Mutating a minibinder against ChpA

Our target is the chemosensory pili system protein ChpA from Thermosporothrix, possibly a single domain of it.

Target sequence: MQRPIVVIDDSPTIRKILEVTLRRAGYPVTTFPDGVLALKTLLNEPVEPIPSLFILDIDLPQMNGFEIARYLKKKPVLSEVPLLFISRHCGVVQRLKARLLGAHSFLTKPFTTTCITATVSTLFQEIHNDEQTNSGPIVH

Starting binder: QEDEEEEEAEEEAEILEEMRELMKLAEKKEKKFERAMKKAKSDAERRAIERALAAVIRAFEKQHDKLIDKLFQ

Co-folded model of the target and the binder:
């Protein structure tokens, strides 16, 4: 079974947009409406299939996406899964938090379907290439 | 059996509310660093602010980790 992209976002509209867009681009997708449910599901049993990517909304009302990501990375089978954060804005604090987590990318809402598919494709290519270089500083 | 489920749901709700309050406190303190960064006049000053901010972030992350661990004991 192909490894799904896992989406955690409390907006049903955003979840549907991501699900449809990414599935049409050939990626299997699983969505969760909140982080507690996602963690309970992902940690209750052996994780199979292991996700290929986490797409996390950082603006969740009860547990922000950065904290969900920190907990996911504590589990060995999930620690290598790349992270893409979605946010309504990307300020200095959010960029620093993402850098401290080793996040692979950010998307700012609102985003187009073209933007999401390009970002995910680029992210998977960059992961493939990271073995040639050690981690470098985030440059903007 | 149902009493145990209600007690666990109440405990979970209390932990989540505590996490929300922690998040609010962190945002308030972090906002001061956003303002300080906008006022910074040199790269050295920006790096010093960033180091202090990273320390604050890590301190709140430790507190948040304790709360998350309670959810998944």
């Amino acid at each position: 079974m192909q490894r799904p992209i896992v989406v955690i976002d409390d907006s049903p509209t955003i979840r549907k947009i991501l699900e449809v867009t990414l599935r049409r681009a050939g990626y299997p997708v699983t969505t969760f409406p909140d982080g507690v449910l996602a963690l309970k599901t992902l940690l209750n049993e052996p994780v199979e299939p292991i996700p290929s990517l986490f797409i996390l909304d950082i603006d969740l009302p009860q547990m922000n996406g950065f904290e969900i990501a920190r907990y996911l990375k504590k589990k060995p089978v999930l620690s290598e899964v790349p992270l893409l954060f979605i946010s309504r804005h990307c300020g200095v604090v959010q960029r620093l938090k993402a850098r401290l987590l080793g996040a692979h990318s950010f998307l700012t809402k609102p985003f187009t379907t073209t933007c999401i598919t390009a970002t995910v494709s680029t992210l998977f290519q960059e992961i493939h290439n990271d073995e040639q270089t050690n981690s470098g500083p985030i440059v903007h | 059996q149902e009493d145990e489920e209600e007690e666990e749901a109440e405990e979970e709700a209390e932990i989540l509310e505590e996490m929300r309050e922690l998040m609010k406190l962190a945002e308030k303190k972090e906002k001061k660093f956003e303002r300080a960064m906008k006022k910074a006049k040199s790269d050295a000053e920006r790096r010093a602010i960033e180091r202090a901010l990273a320390a604050v972030i890590r301190a709140f992350e430790k507190q948040h980790d304790k709360l998350i661990d309670k959810l998944f004991q």

All the structures and mutation effects here are computed predictions rather than measurements.

Design 1. With the starting binder as our reference, we change E to V at position 34, A to P at 54, E to A at 61 and L to A at 71. Predicted affinity falls sharply, and the binder cannot be placed reliably. Valine gives up binder E34's hydrogen bonds to the backbone of target V92 and V93, and proline probably disrupts the binder's second helix, but we cannot separate the effects.

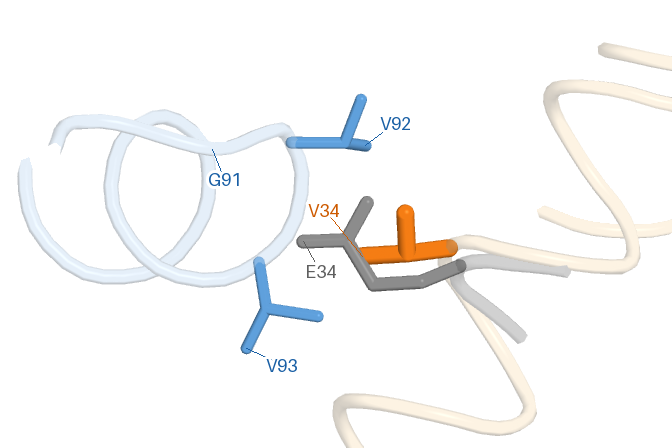
E to V at position 34, laid onto the reference pose near target G91, V92 and V93, with the old side chain gray, the new one orange and target residues blue. Throughout, dashed lines are the polar contacts of just the one model drawn; the discussion ignores those that don't recur across predictions.

Design 2. We change L to V at position 16, E to T at 50, R to F at 58 and F to R at 72. The binder is expected to grip far more loosely than the reference, and its position is uncertain. Threonine cannot keep binder E50's salt bridge to target R99, while arginine brings charge to where binder F72 lies against target L39, K40 and Y71. Either could contribute.

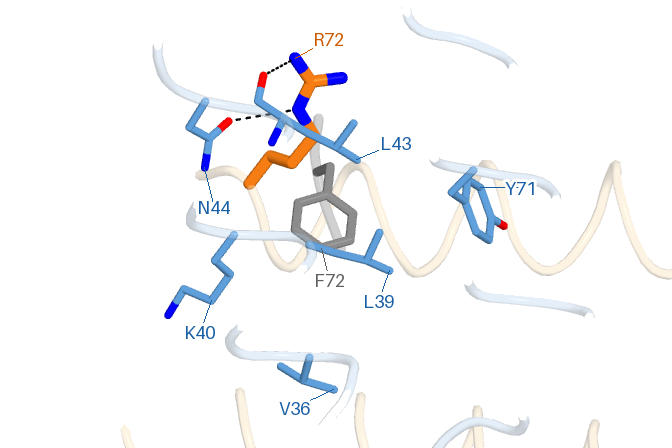
F to R at position 72, with target V36, L39, K40, L43, N44 and Y71.

Design 3. Once we change L to V at position 53 and I to L at 57, the design becomes a weaker binder in the prediction. No dependable complex emerges. The original pair covers target V93, L96, K97 and L100, and since both replacements are hydrophobic too, this patch seems sensitive to size and branching.

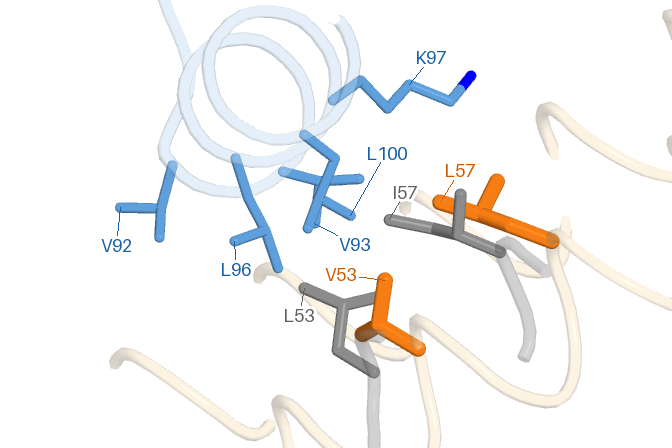
L to V at position 53 and I to L at 57, with target V92, V93, L96, K97 and L100.

Design 4. We change M to H at position 23 and E to L at 61. Predicted affinity increases, making this the reference. Histidine keeps methionine's contact with target N64 and adds a hydrogen bond. Leucine still rests against target R70, giving up a salt bridge but removing a negative charge beside target E67. Both the new bond and the relieved repulsion may help.

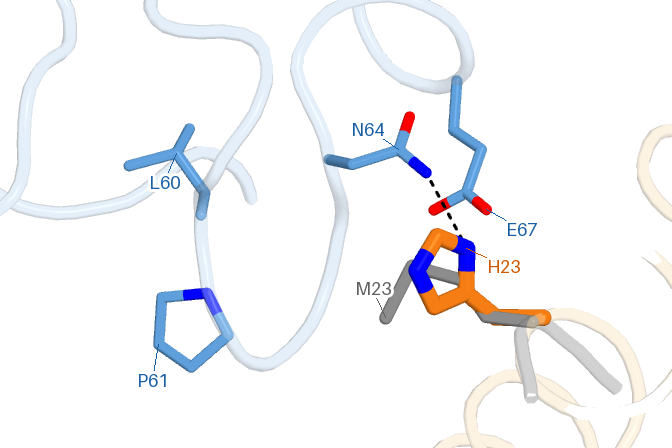
M to H at position 23, with target L60, P61, N64 and E67.

Design 5. Next come E to R at position 50 and L to K at 71. The modelled grip is far looser than the reference's, with no trustworthy placement. Binder E50 pairs with target R99, so arginine probably turns attraction into repulsion. Binder L71 only grazes target V36, though lysine there may also cost something.

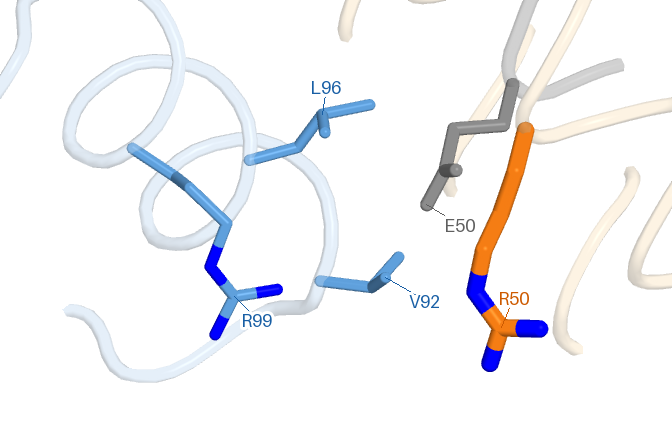
E to R at position 50, with target V92, L96 and R99.

Design 6. With K to N at position 38, the design becomes a tighter predicted binder and our new reference. Neither side chain, on the first helix, makes lasting contact with the target. Elsewhere, binder A54 gains contact with target L100, and binder H23 and L61 with target E67, while other contacts lapse, including H23's hydrogen bond to target N64. The contacts offer no direct explanation.

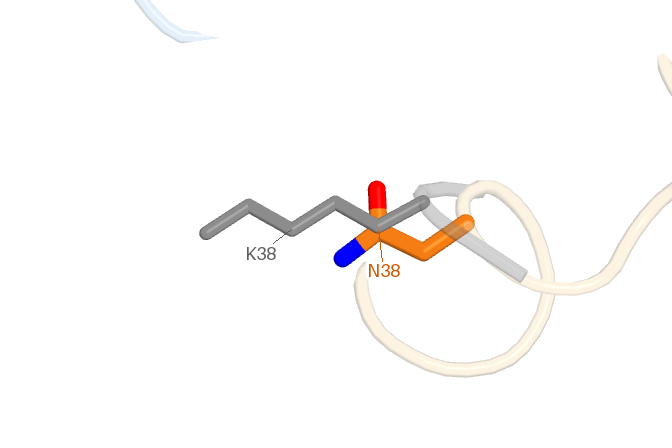
K to N at position 38, with no target residue near enough to draw.

Design 7. We change E to Y at position 12, M to Y at 19, K to D at 62 and I to M at 68. Computed affinity drops steeply. Binder Y19 gains a hydrogen bond to target E67, and binder D62 a salt bridge to target R70. However, position 12 loses its salt bridge to target K40, and position 68 its packing against target E67. Those losses may outweigh the gains.

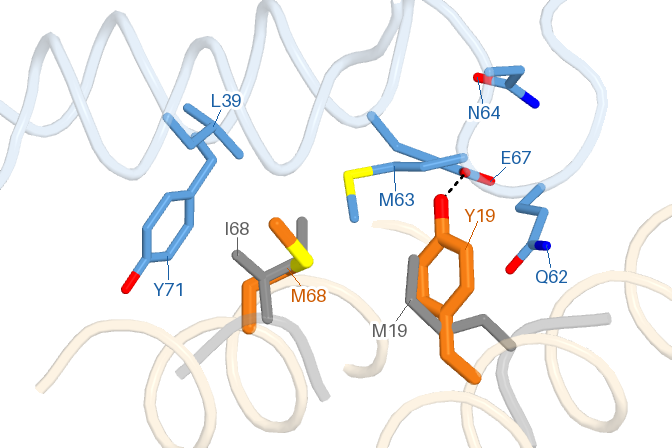
I to M at position 68 and M to Y at 19, with target L39, Q62, M63, N64, E67 and Y71.

Design 8. We change E to D at position 12, I to A at 57, R to K at 58 and L to Q at 61. The binder is predicted to hold on far more loosely, and its pose is unresolved. In the reference, binder I57 sits against target L96, K97 and L100, and binder L61 against target F66, E67 and R70. Shrinking one and making the other polar plausibly undermines this central packing.

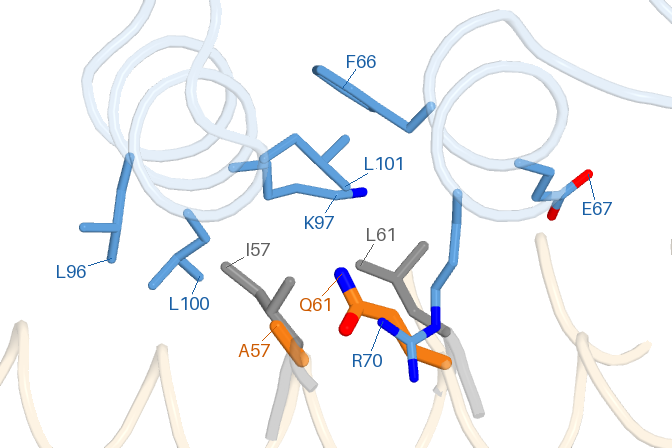
L to Q at position 61 and I to A at 57, with target F66, E67, R70, L96, K97, L100 and L101.

Design 9. We change L to I at position 16, R to K at 20, E to P at 30 and F to V at 72. This gives a much weaker predicted binder, without a credible pose. Proline removes binder E30's salt bridge to target K97 and may distort the first helix. Valine also has less reach toward target L39 and K40, though its share is unknown.

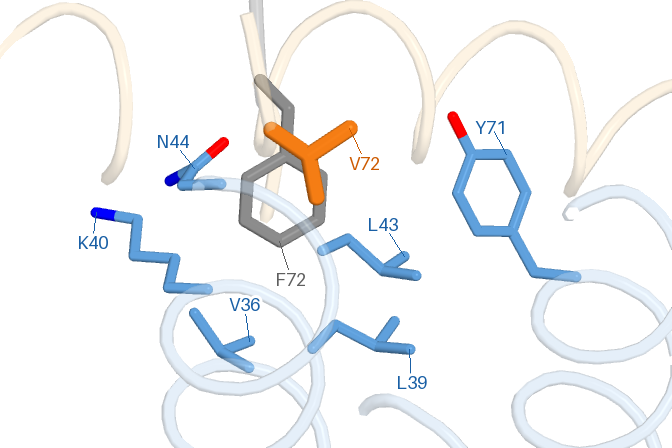
F to V at position 72, with target V36, L39, K40, L43, N44 and Y71.

Design 10. We change E to D at position 34, L to A at 53, A to L at 54 and D to G at 65. Predicted affinity decreases. Binder D34 hydrogen-bonds to the backbone of target V92 and V93, and binder L54 reaches target L96. But alanine surrenders most of binder L53's packing against target V93 and L96, and glycine loses the salt bridge to target R70 and may loosen the helix.

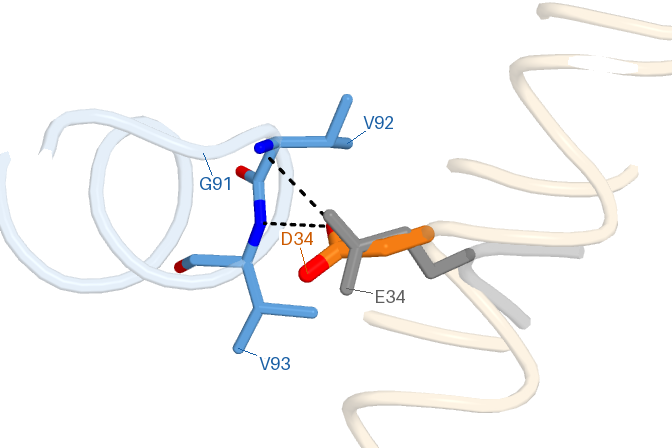
E to D at position 34, with target G91, V92 and V93.

Design 11. We change E to G at position 30, A to E at 54, D to Y at 65 and L to F at 71. The expected grip is far looser than the reference's, and the new contacts are uncertain. The mutations remove the acids paired with target K97 and R70 and put a charge where binder A54 meets hydrophobic target L100. We cannot single out a cause.

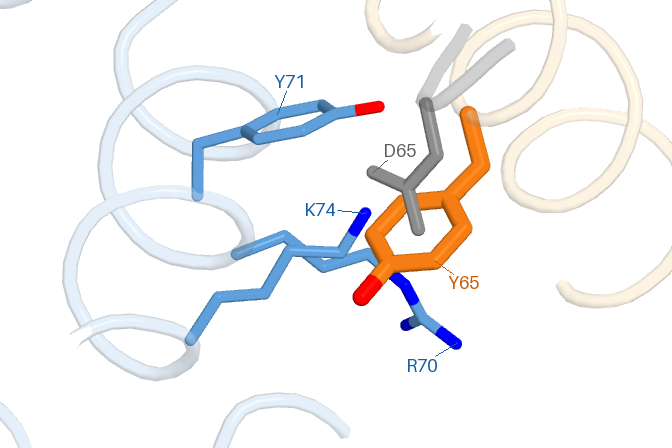
D to Y at position 65, with target R70, Y71 and K74.

Design 12. Once we introduce R to Y at position 46, the design becomes a tighter binder in the prediction, and we adopt it as the reference. Arginine makes no stable target contact, whereas tyrosine brushes target V92, and binder E34 regains packing against target V93. Better coverage of this hydrophobic edge may explain the gain, although the direct contact is slight.

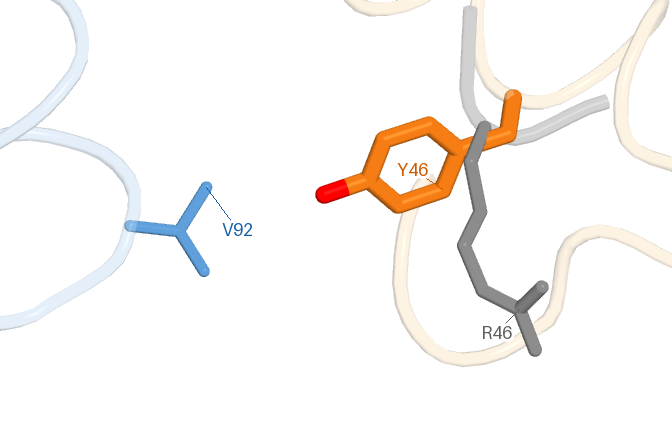
R to Y at position 46, with target V92.

Design 13. We change L to F at position 53 and K to D at 62. Predicted affinity is roughly maintained, so the reference stays. Phenylalanine meets target L96 as leucine does, and aspartate forms a salt bridge with target R70. Binder F33 joins the interface, but binder M37 and D65 lose packing, so gains and losses may cancel.

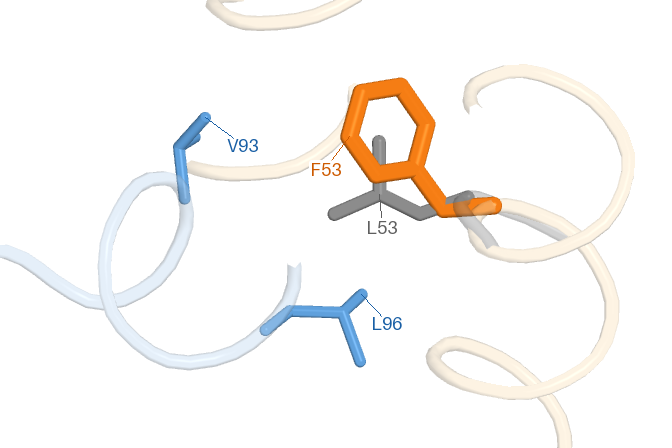
L to F at position 53, with target V93 and L96.

Design 14. We change R to K at position 47, R to N at 58, K to D at 62 and D to Y at 65. The binder is predicted to grip more tightly and becomes the reference. Position 47 stays out of contact, while two previously glancing positions engage: binder N58 hydrogen-bonds to target R70, and binder D62 forms salt bridges with target R70 and K74. Binder Y65 gives up aspartate's bridge to target R70 and lies against target Y71 and K74. Removing positive charges and relocating the acid plausibly suits this basic patch. The mutations at 62 and 65 also appear in designs that bring no gain, so context seems to matter.

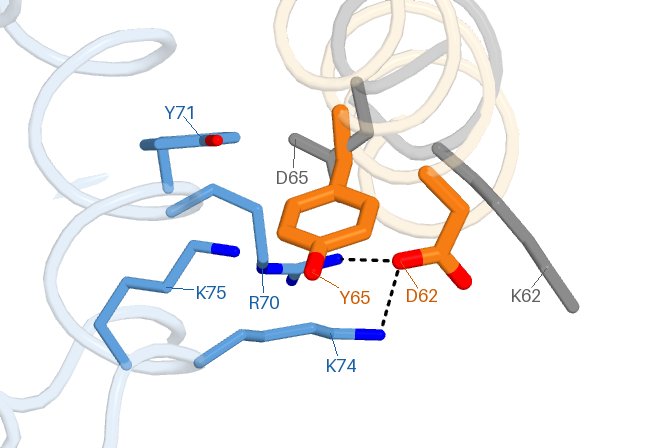
D to Y at position 65 and K to D at 62, with target R70, Y71, K74 and K75.

Design 15. With E to D at position 30, the design is predicted to be neither a tighter nor a weaker binder, and we keep the reference. The shorter acid still touches target V93 and pairs with target K97, suggesting that either length serves.

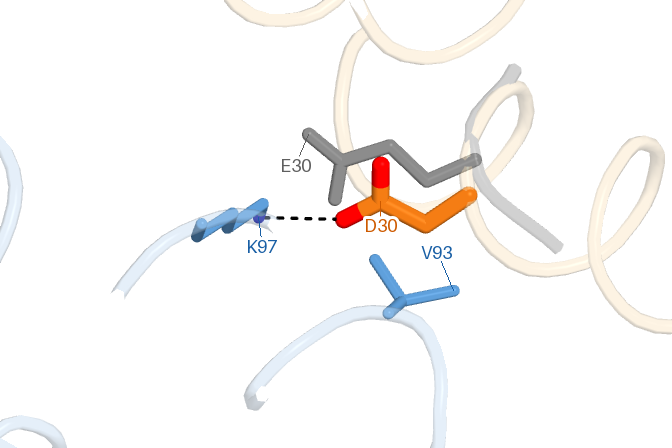
E to D at position 30, with target V93 and K97.

Design 16. We change F to A at position 72. Computed affinity is about the same, and the reference stands. Alanine keeps contact with target Y71 but loses target L39 and K40. The ring appears dispensable here, which cautions against blaming this position for designs 2 and 9.

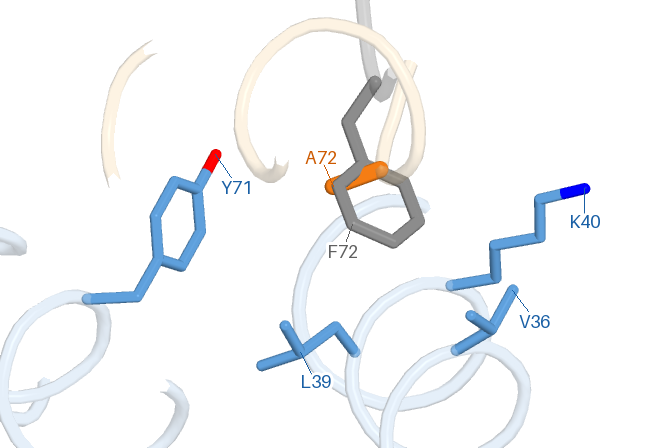
F to A at position 72, with target V36, L39, K40 and Y71.

The best overall is design 14, predicted to bind far better than the start. It carries H23, N38, Y46, K47, N58, L61, D62 and Y65.

Final binder: QEDEEEEEAEEEAEILEEMRELHKLAEKKEKKFERAMNKAKSDAEYKAIERALAAVINAFLDQHYKLIDKLFQ

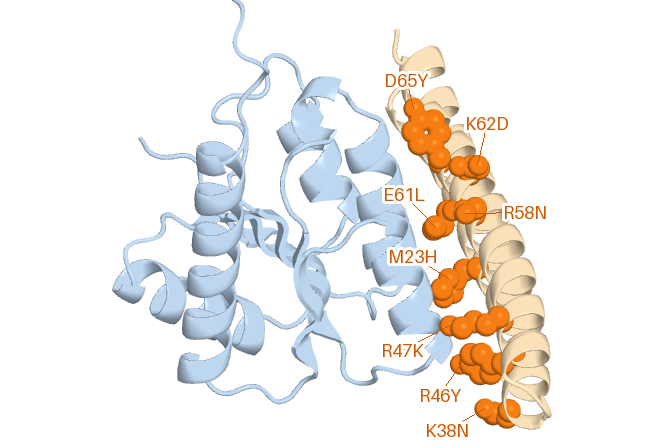
The final complex, with the target pale blue, the binder pale orange and side chains that differ from the start as orange spheres.

So what does this target want? At the center, the predictions favor substantial hydrophobic side chains at binder positions 53, 57 and 61, against target L96, L100, L101 and F66. Around them, they favor acids at binder positions 12, 30, 50 and 62, facing target K40, K97, R99 and the R70 and K74 pair, respectively. In the combinations tried, they also favor hydrogen-bonding side chains at binder positions 23 and 58 and tyrosine at 65. Binder N38 and Y46 each improve the prediction despite little or no direct contact, while position 72 tolerates alanine.

What to avoid is less certain, because those mutations come in groups. The predictions disfavor designs that put proline or glycine in the helices, shrink the central hydrophobic residues, or place a charge against target L100 or a positive side chain opposite target R99.